The site on this flavodoxin-like domain-containing protein from Actinomycetes poses a mixed chemical problem. An aspartate-rich loop lies alongside tyrosines and a stretch of β-sheet, so a binder has to accommodate charged, aromatic and aliphatic groups together. The binder here was a nanobody, numbered sequentially along its chain. All structures and binding outcomes were computed from predicted interfaces, not measured.

Target: MTVHLTYGTATHTGSELAQLITERTGITFNSHDSYYRGKYEAADIPAGRVEIQPNTIPSDDGHDDLYTPNHPDIRTLLLISTSDPNRDLTTQLGSIDGLHPLTERAT

Starting nanobody: QVQLQESGGGLVQAGGSLRLSCAASRSINLFIDTNWYRQPPGMQRELVATIYKDRTTNYADSVKGRFTISRDRARNTVYLQMNSLKPEDTGVYYCNAKDFLFSFAEPDNYWGQGTQVTVSS

Each round made replacements in the nanobody and was compared with the reference, the best design up to that point.

## Round 1: position 100

F100→R, in CDR3, was predicted to diminish binding. The phenylalanine had packed against target Y36 and R37, whereas the arginine variant could not be placed reliably. A positive charge beside target R37 may have been unwelcome. The starting design remained the reference.

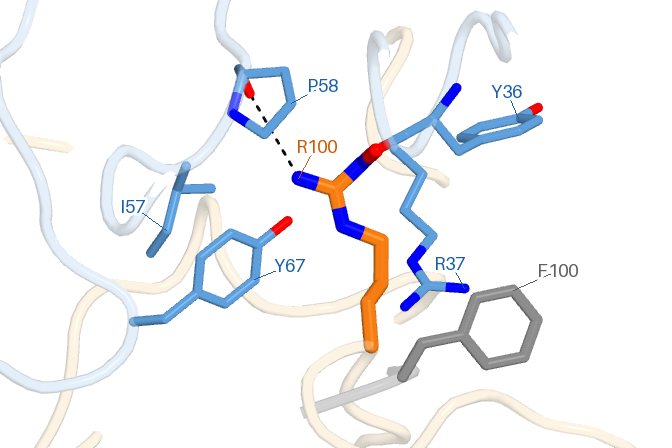
F100→R near target Y36 and R37, with the old side chain gray, the new one orange and target residues blue. Only one of the repeated predictions is pictured each time, with dashes for its possible hydrogen bonds; some don't hold up in repeat predictions, and the text doesn't count them.

## Round 2: positions 27, 29 and 103

S27→H/N29→L/S103→T brought a large predicted loss and was dropped. In CDR1, S27 had hydrogen-bonded to target D65, and N29 to D61 and D65; S103 in CDR3 had no stable partner. Disrupting those bonds is a plausible cause, but the new pose was uncertain and no single replacement can be blamed.

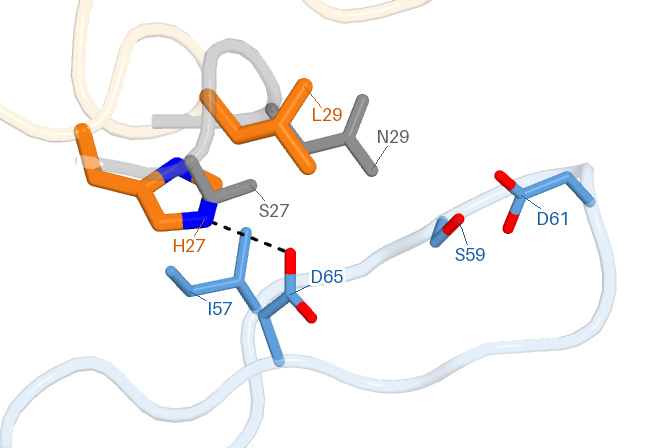
S27→H and N29→L near target D61 and D65.

## Round 3: positions 54, 102 and 104

With D54→R/F102→W/F104→L, the modelled interaction got weaker, and the reference stood. D54 in CDR2 had rested on target Y35, while in CDR3 F104 lay against target R37 and F102 grazed the sheet. Without a dependable pose, the contacts could not explain the loss.

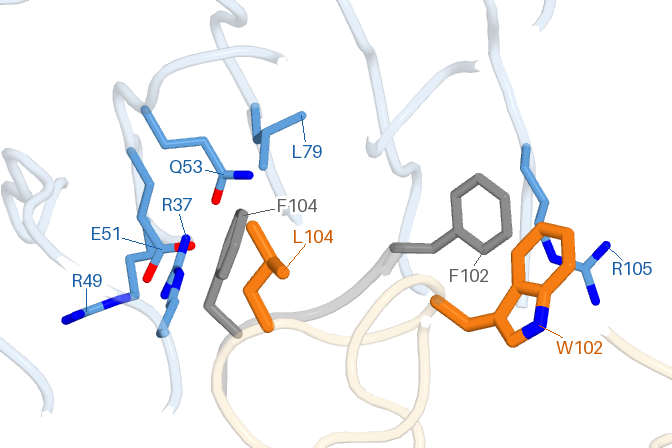
F102→W and F104→L near target R37, L79 and R105.

## Round 4: position 102

F102→W alone left predicted binding about the same and was not kept. Phenylalanine had only brushed target H4, S81 and R105. The larger indole packed on target L79, but binder N29 lost its hydrogen bond to target D65. The previous round's loss therefore probably involved its other replacements.

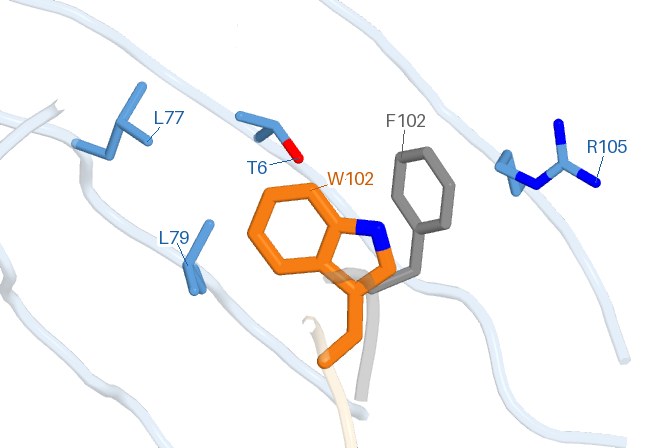
F102→W near target L79 and R105.

## Round 5: position 26

R26→L was expected to reduce affinity, so arginine stayed. This CDR1 residue had hydrogen-bonded to the backbone of target Y67. A leucine side chain cannot donate such a bond, which may explain the loss, though the variant's placement was unclear.

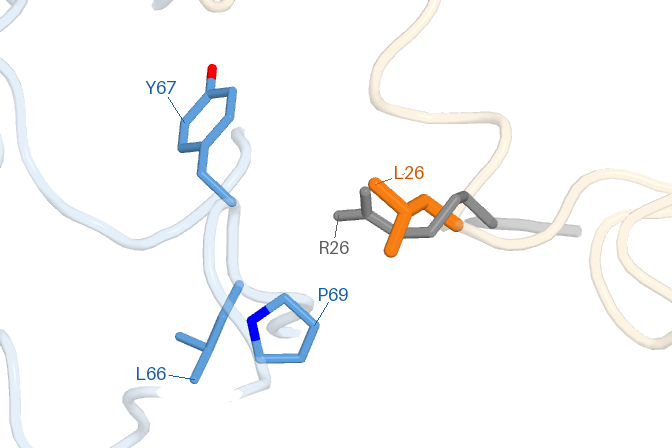
R26→L near target L66, Y67 and P69.

## Round 6: position 54

D54→Y was predicted to boost binding greatly and became the reference. Aspartate had packed only on target Y35, while tyrosine spread across Y35, Y36, S59 and D60. The ring probably helped by bridging the target's tyrosines and acidic loop, while also removing a negative charge near target D60. The gain came even though binder F100 lost its packing on target Y36.

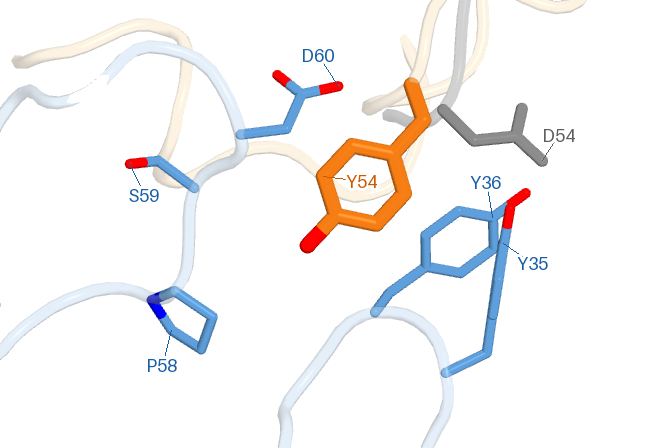
D54→Y among target Y35, Y36, S59 and D60.

## Round 7: positions 100, 102 and 104

F100→L/F102→H/F104→V gave a predicted gain, and all three were carried forward. F100 no longer had a stable contact in the reference, whereas leucine packed on target Y36, R37 and Y67. H102 and V104 made no lasting contacts, giving up the light touch of F102 on the sheet and the packing of F104 on target R37 and Y40. Binder K53 also lost its bond to the target Y36 backbone. Leucine's fit is a tempting explanation, but this round did not isolate it.

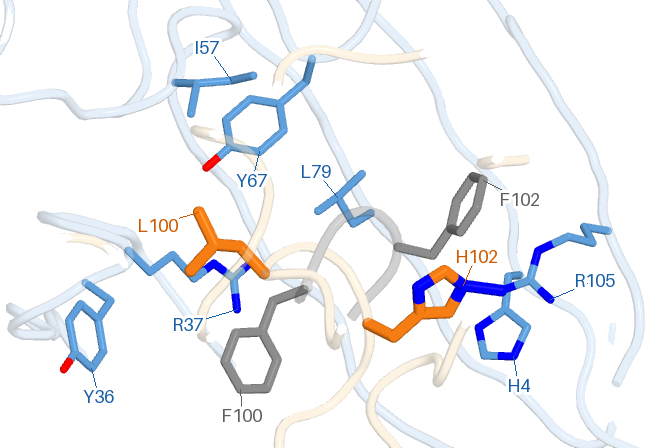
F100→L and F102→H near target Y36, R37, Y67 and L79.

## Round 8: position 99

Predicted binding was weaker with D99→A, which was discarded. Neither residue held a contact with the target. Yet binder L100 let go of target R37 and L101 of target Y67, although K53 regained its bond to the target Y36 backbone. The aspartate may help shape CDR3 so that its neighbours can pack.

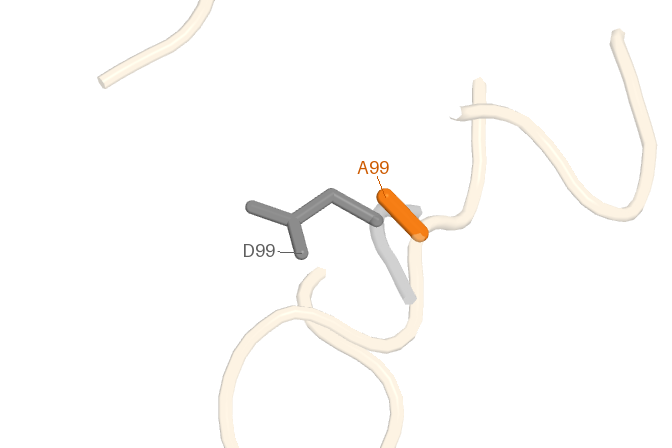
D99→A, with no target residue close enough to be drawn.

## Round 9: position 100

L100→N produced a predicted loss, and leucine was retained. Its packing on target Y36, R37 and Y67 gave way to glancing contact with S34 and R37. New hydrogen bonds, from binder K53 to the target Y36 backbone and from the L101 backbone to target R37, did not compensate. Asparagine is close to leucine in size, so its polarity was the likelier problem.

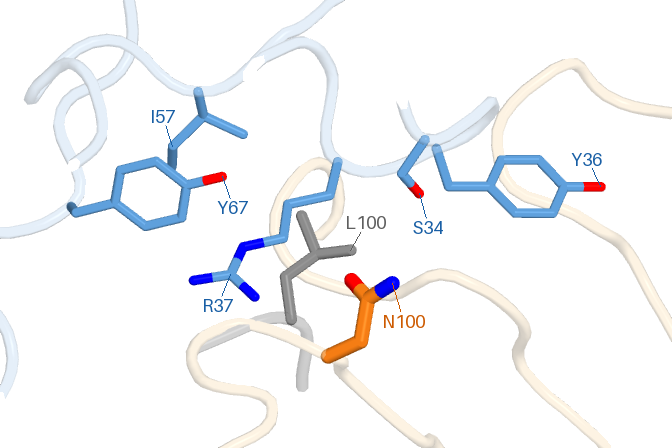
L100→N near target S34, Y36, R37 and Y67.

## Round 10: position 30

L30→P was predicted to diminish binding sharply and was rejected. The CDR1 leucine had made hydrophobic contact with target I57 and Y67. Proline has less reach and constrains the backbone, so it may have disturbed both packing and loop shape, although no trustworthy pose emerged.

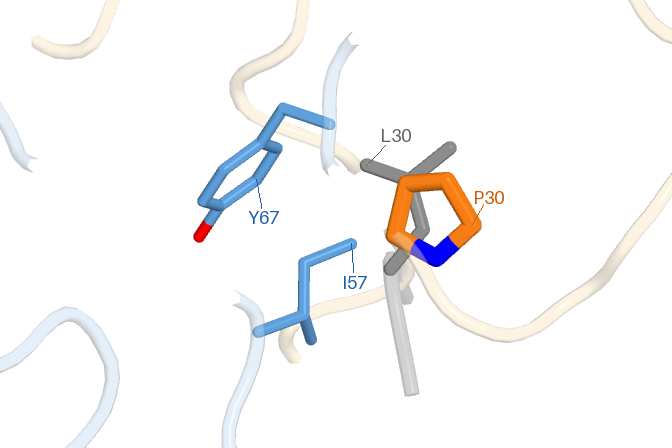
L30→P beside target I57 and Y67.

## Round 11: positions 29, 52 and 54

The modelled interaction got much weaker with N29→K/Y52→H/Y54→E, leaving the reference unchanged. N29 had bonded to target D61 and D65, Y52 in CDR2 had packed on target Y36, and Y54 had bridged the target's tyrosines and acidic loop. Glutamate near target D60 could be repulsive, but the pose was unresolved and the three effects cannot be separated.

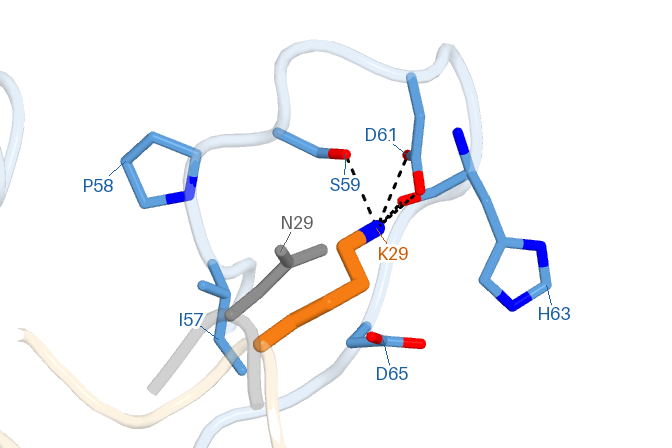
N29→K near target D61, H63 and D65.

## Round 12: position 100

L100→S was expected to reduce affinity and was set aside. Serine only skimmed target R37 and Y67, where leucine had packed on both and on Y36. Binder K53 again recovered its bond to the target Y36 backbone without rescuing the design. Like asparagine, serine seemed to offer too little nonpolar surface.

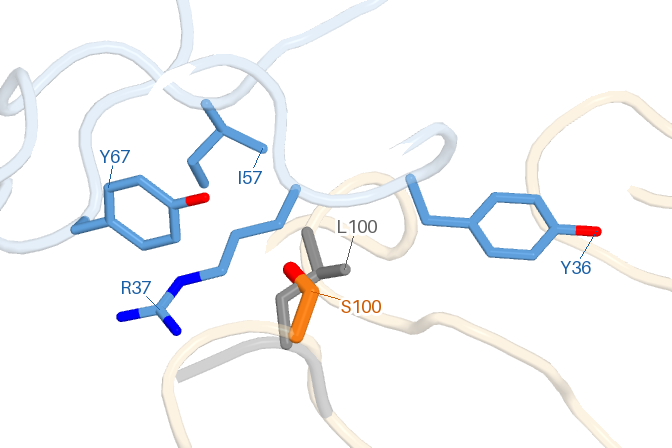
L100→S near target Y36, R37 and Y67.

## Round 13: position 29

For N29→V, predicted binding was far weaker, so asparagine stayed. Valine packed on target I57 and D65 but gave up the hydrogen bonds to D61 and D65. An added salt bridge from framework R73 to target D61 was not enough. These carboxylates appear to need a hydrogen-bond donor here, which fits the round 2 loss involving leucine.

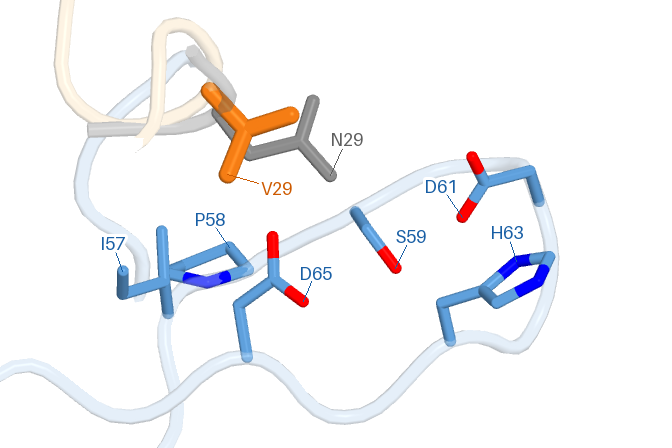
N29→V near target I57, D61 and D65.

## Round 14: position 30

L30→S led to a predicted loss and was not adopted. Serine still contacted target I57 and Y67, presumably covering them less well than leucine. Binder R26 lost its bond to the target Y67 backbone, while R73 gained one to target H63. The loss was milder than with proline, perhaps because serine spares the loop's backbone.

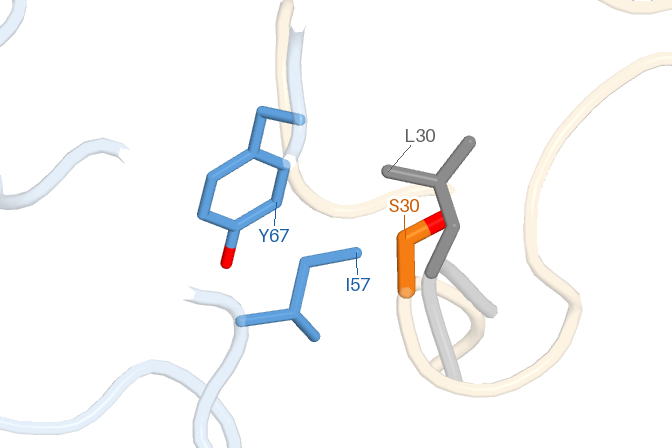
L30→S beside target I57 and Y67.

## Round 15: position 53

K53→M, in CDR2, was expected to reduce affinity substantially, and lysine was kept. It had packed on target Y36 and P58 and hydrogen-bonded to the P58 backbone. The variant's pose was uncertain, but methionine preserves the long chain without the charged amino group, suggesting that this group mattered.

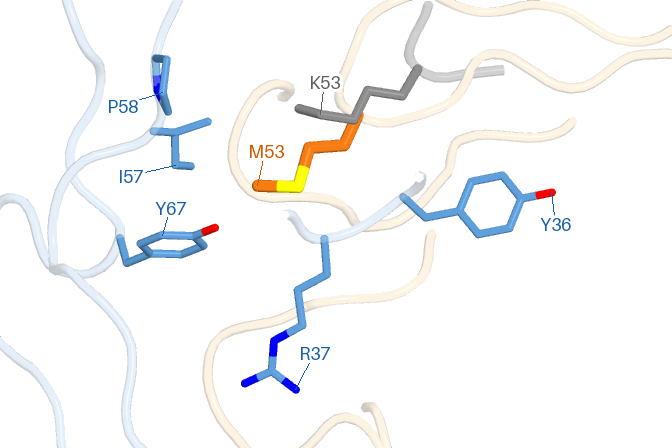
K53→M near target Y36 and P58.

## Round 16: position 54

Y54→D caused a large predicted loss, so tyrosine remained. Contact shrank from target Y35, Y36, S59 and D60 to Y35 alone. This mirrored round 6 and showed that the modelled advantage of tyrosine persisted with the altered CDR3.

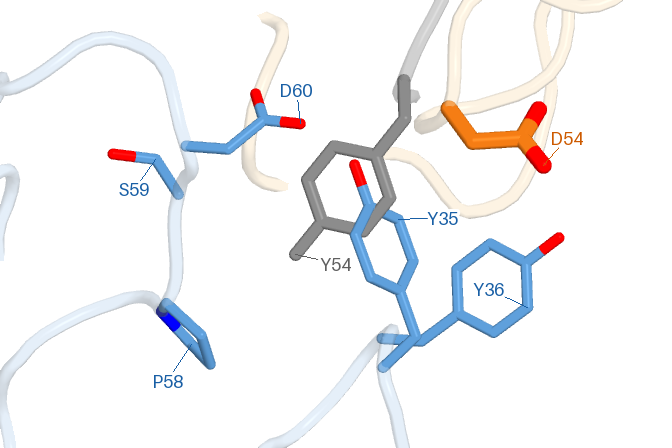
Y54→D among target Y35, Y36, S59 and D60.

## Round 17: position 103

S103→N was predicted to boost binding and became the reference. Serine had lacked a stable partner, whereas asparagine packed on target R49. Binder V104 also gained packing on target E51 and L79, and E106 a backbone hydrogen bond with target R105. The benefit may thus have come from CDR3 settling against the sheet.

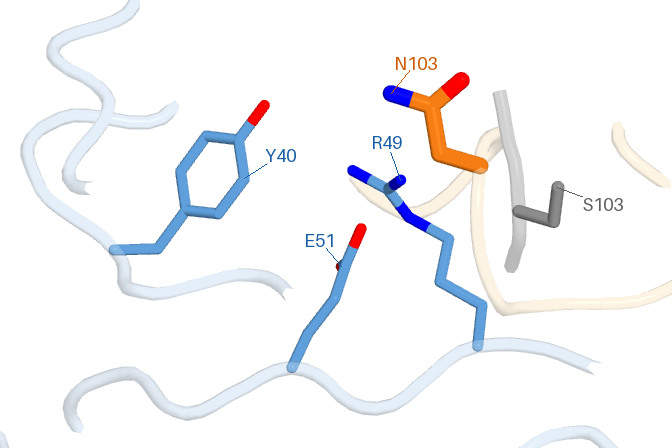
S103→N near target Y40, R49 and E51.

## What the target wants

The best design carried D54→Y/F100→L/F102→H/S103→N/F104→V. Its interface was modelled with confidence, and its predicted binding was far stronger than that of the starting nanobody.

Final nanobody: QVQLQESGGGLVQAGGSLRLSCAASRSINLFIDTNWYRQPPGMQRELVATIYKYRTTNYADSVKGRFTISRDRARNTVYLQMNSLKPEDTGVYYCNAKDLLHNVAEPDNYWGQGTQVTVSS

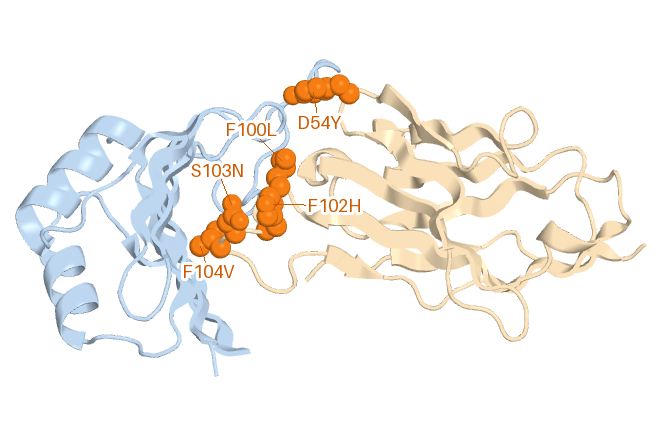
The final complex, with the target pale blue, the nanobody pale orange and side chains that differ from the start as orange spheres.

Along the target's acidic loop and its flanks, the predictions favor hydrogen-bond donors on the binder: N29 for target D61 and D65, K53 for the P58 backbone and R26 for the Y67 backbone. Binder S27, R55 and R73 also paired with the aspartates, but were not tested individually.

Around the target's tyrosines, they favor hydrophobic packing: a tyrosine at binder position 54 across target Y35 and Y36, a leucine at 30 against I57 and Y67, and a leucine at 100 against Y36, R37 and Y67. In CDR3 they also favor D99, apparently for support, and N103 against target R49; extra bulk at 102 brought no predicted benefit.

The modelled losses argue against nonpolar replacements at binder positions 26, 29 and 53, aspartate at 54, proline or serine at 30, alanine at 99, and polar or positively charged side chains at 100.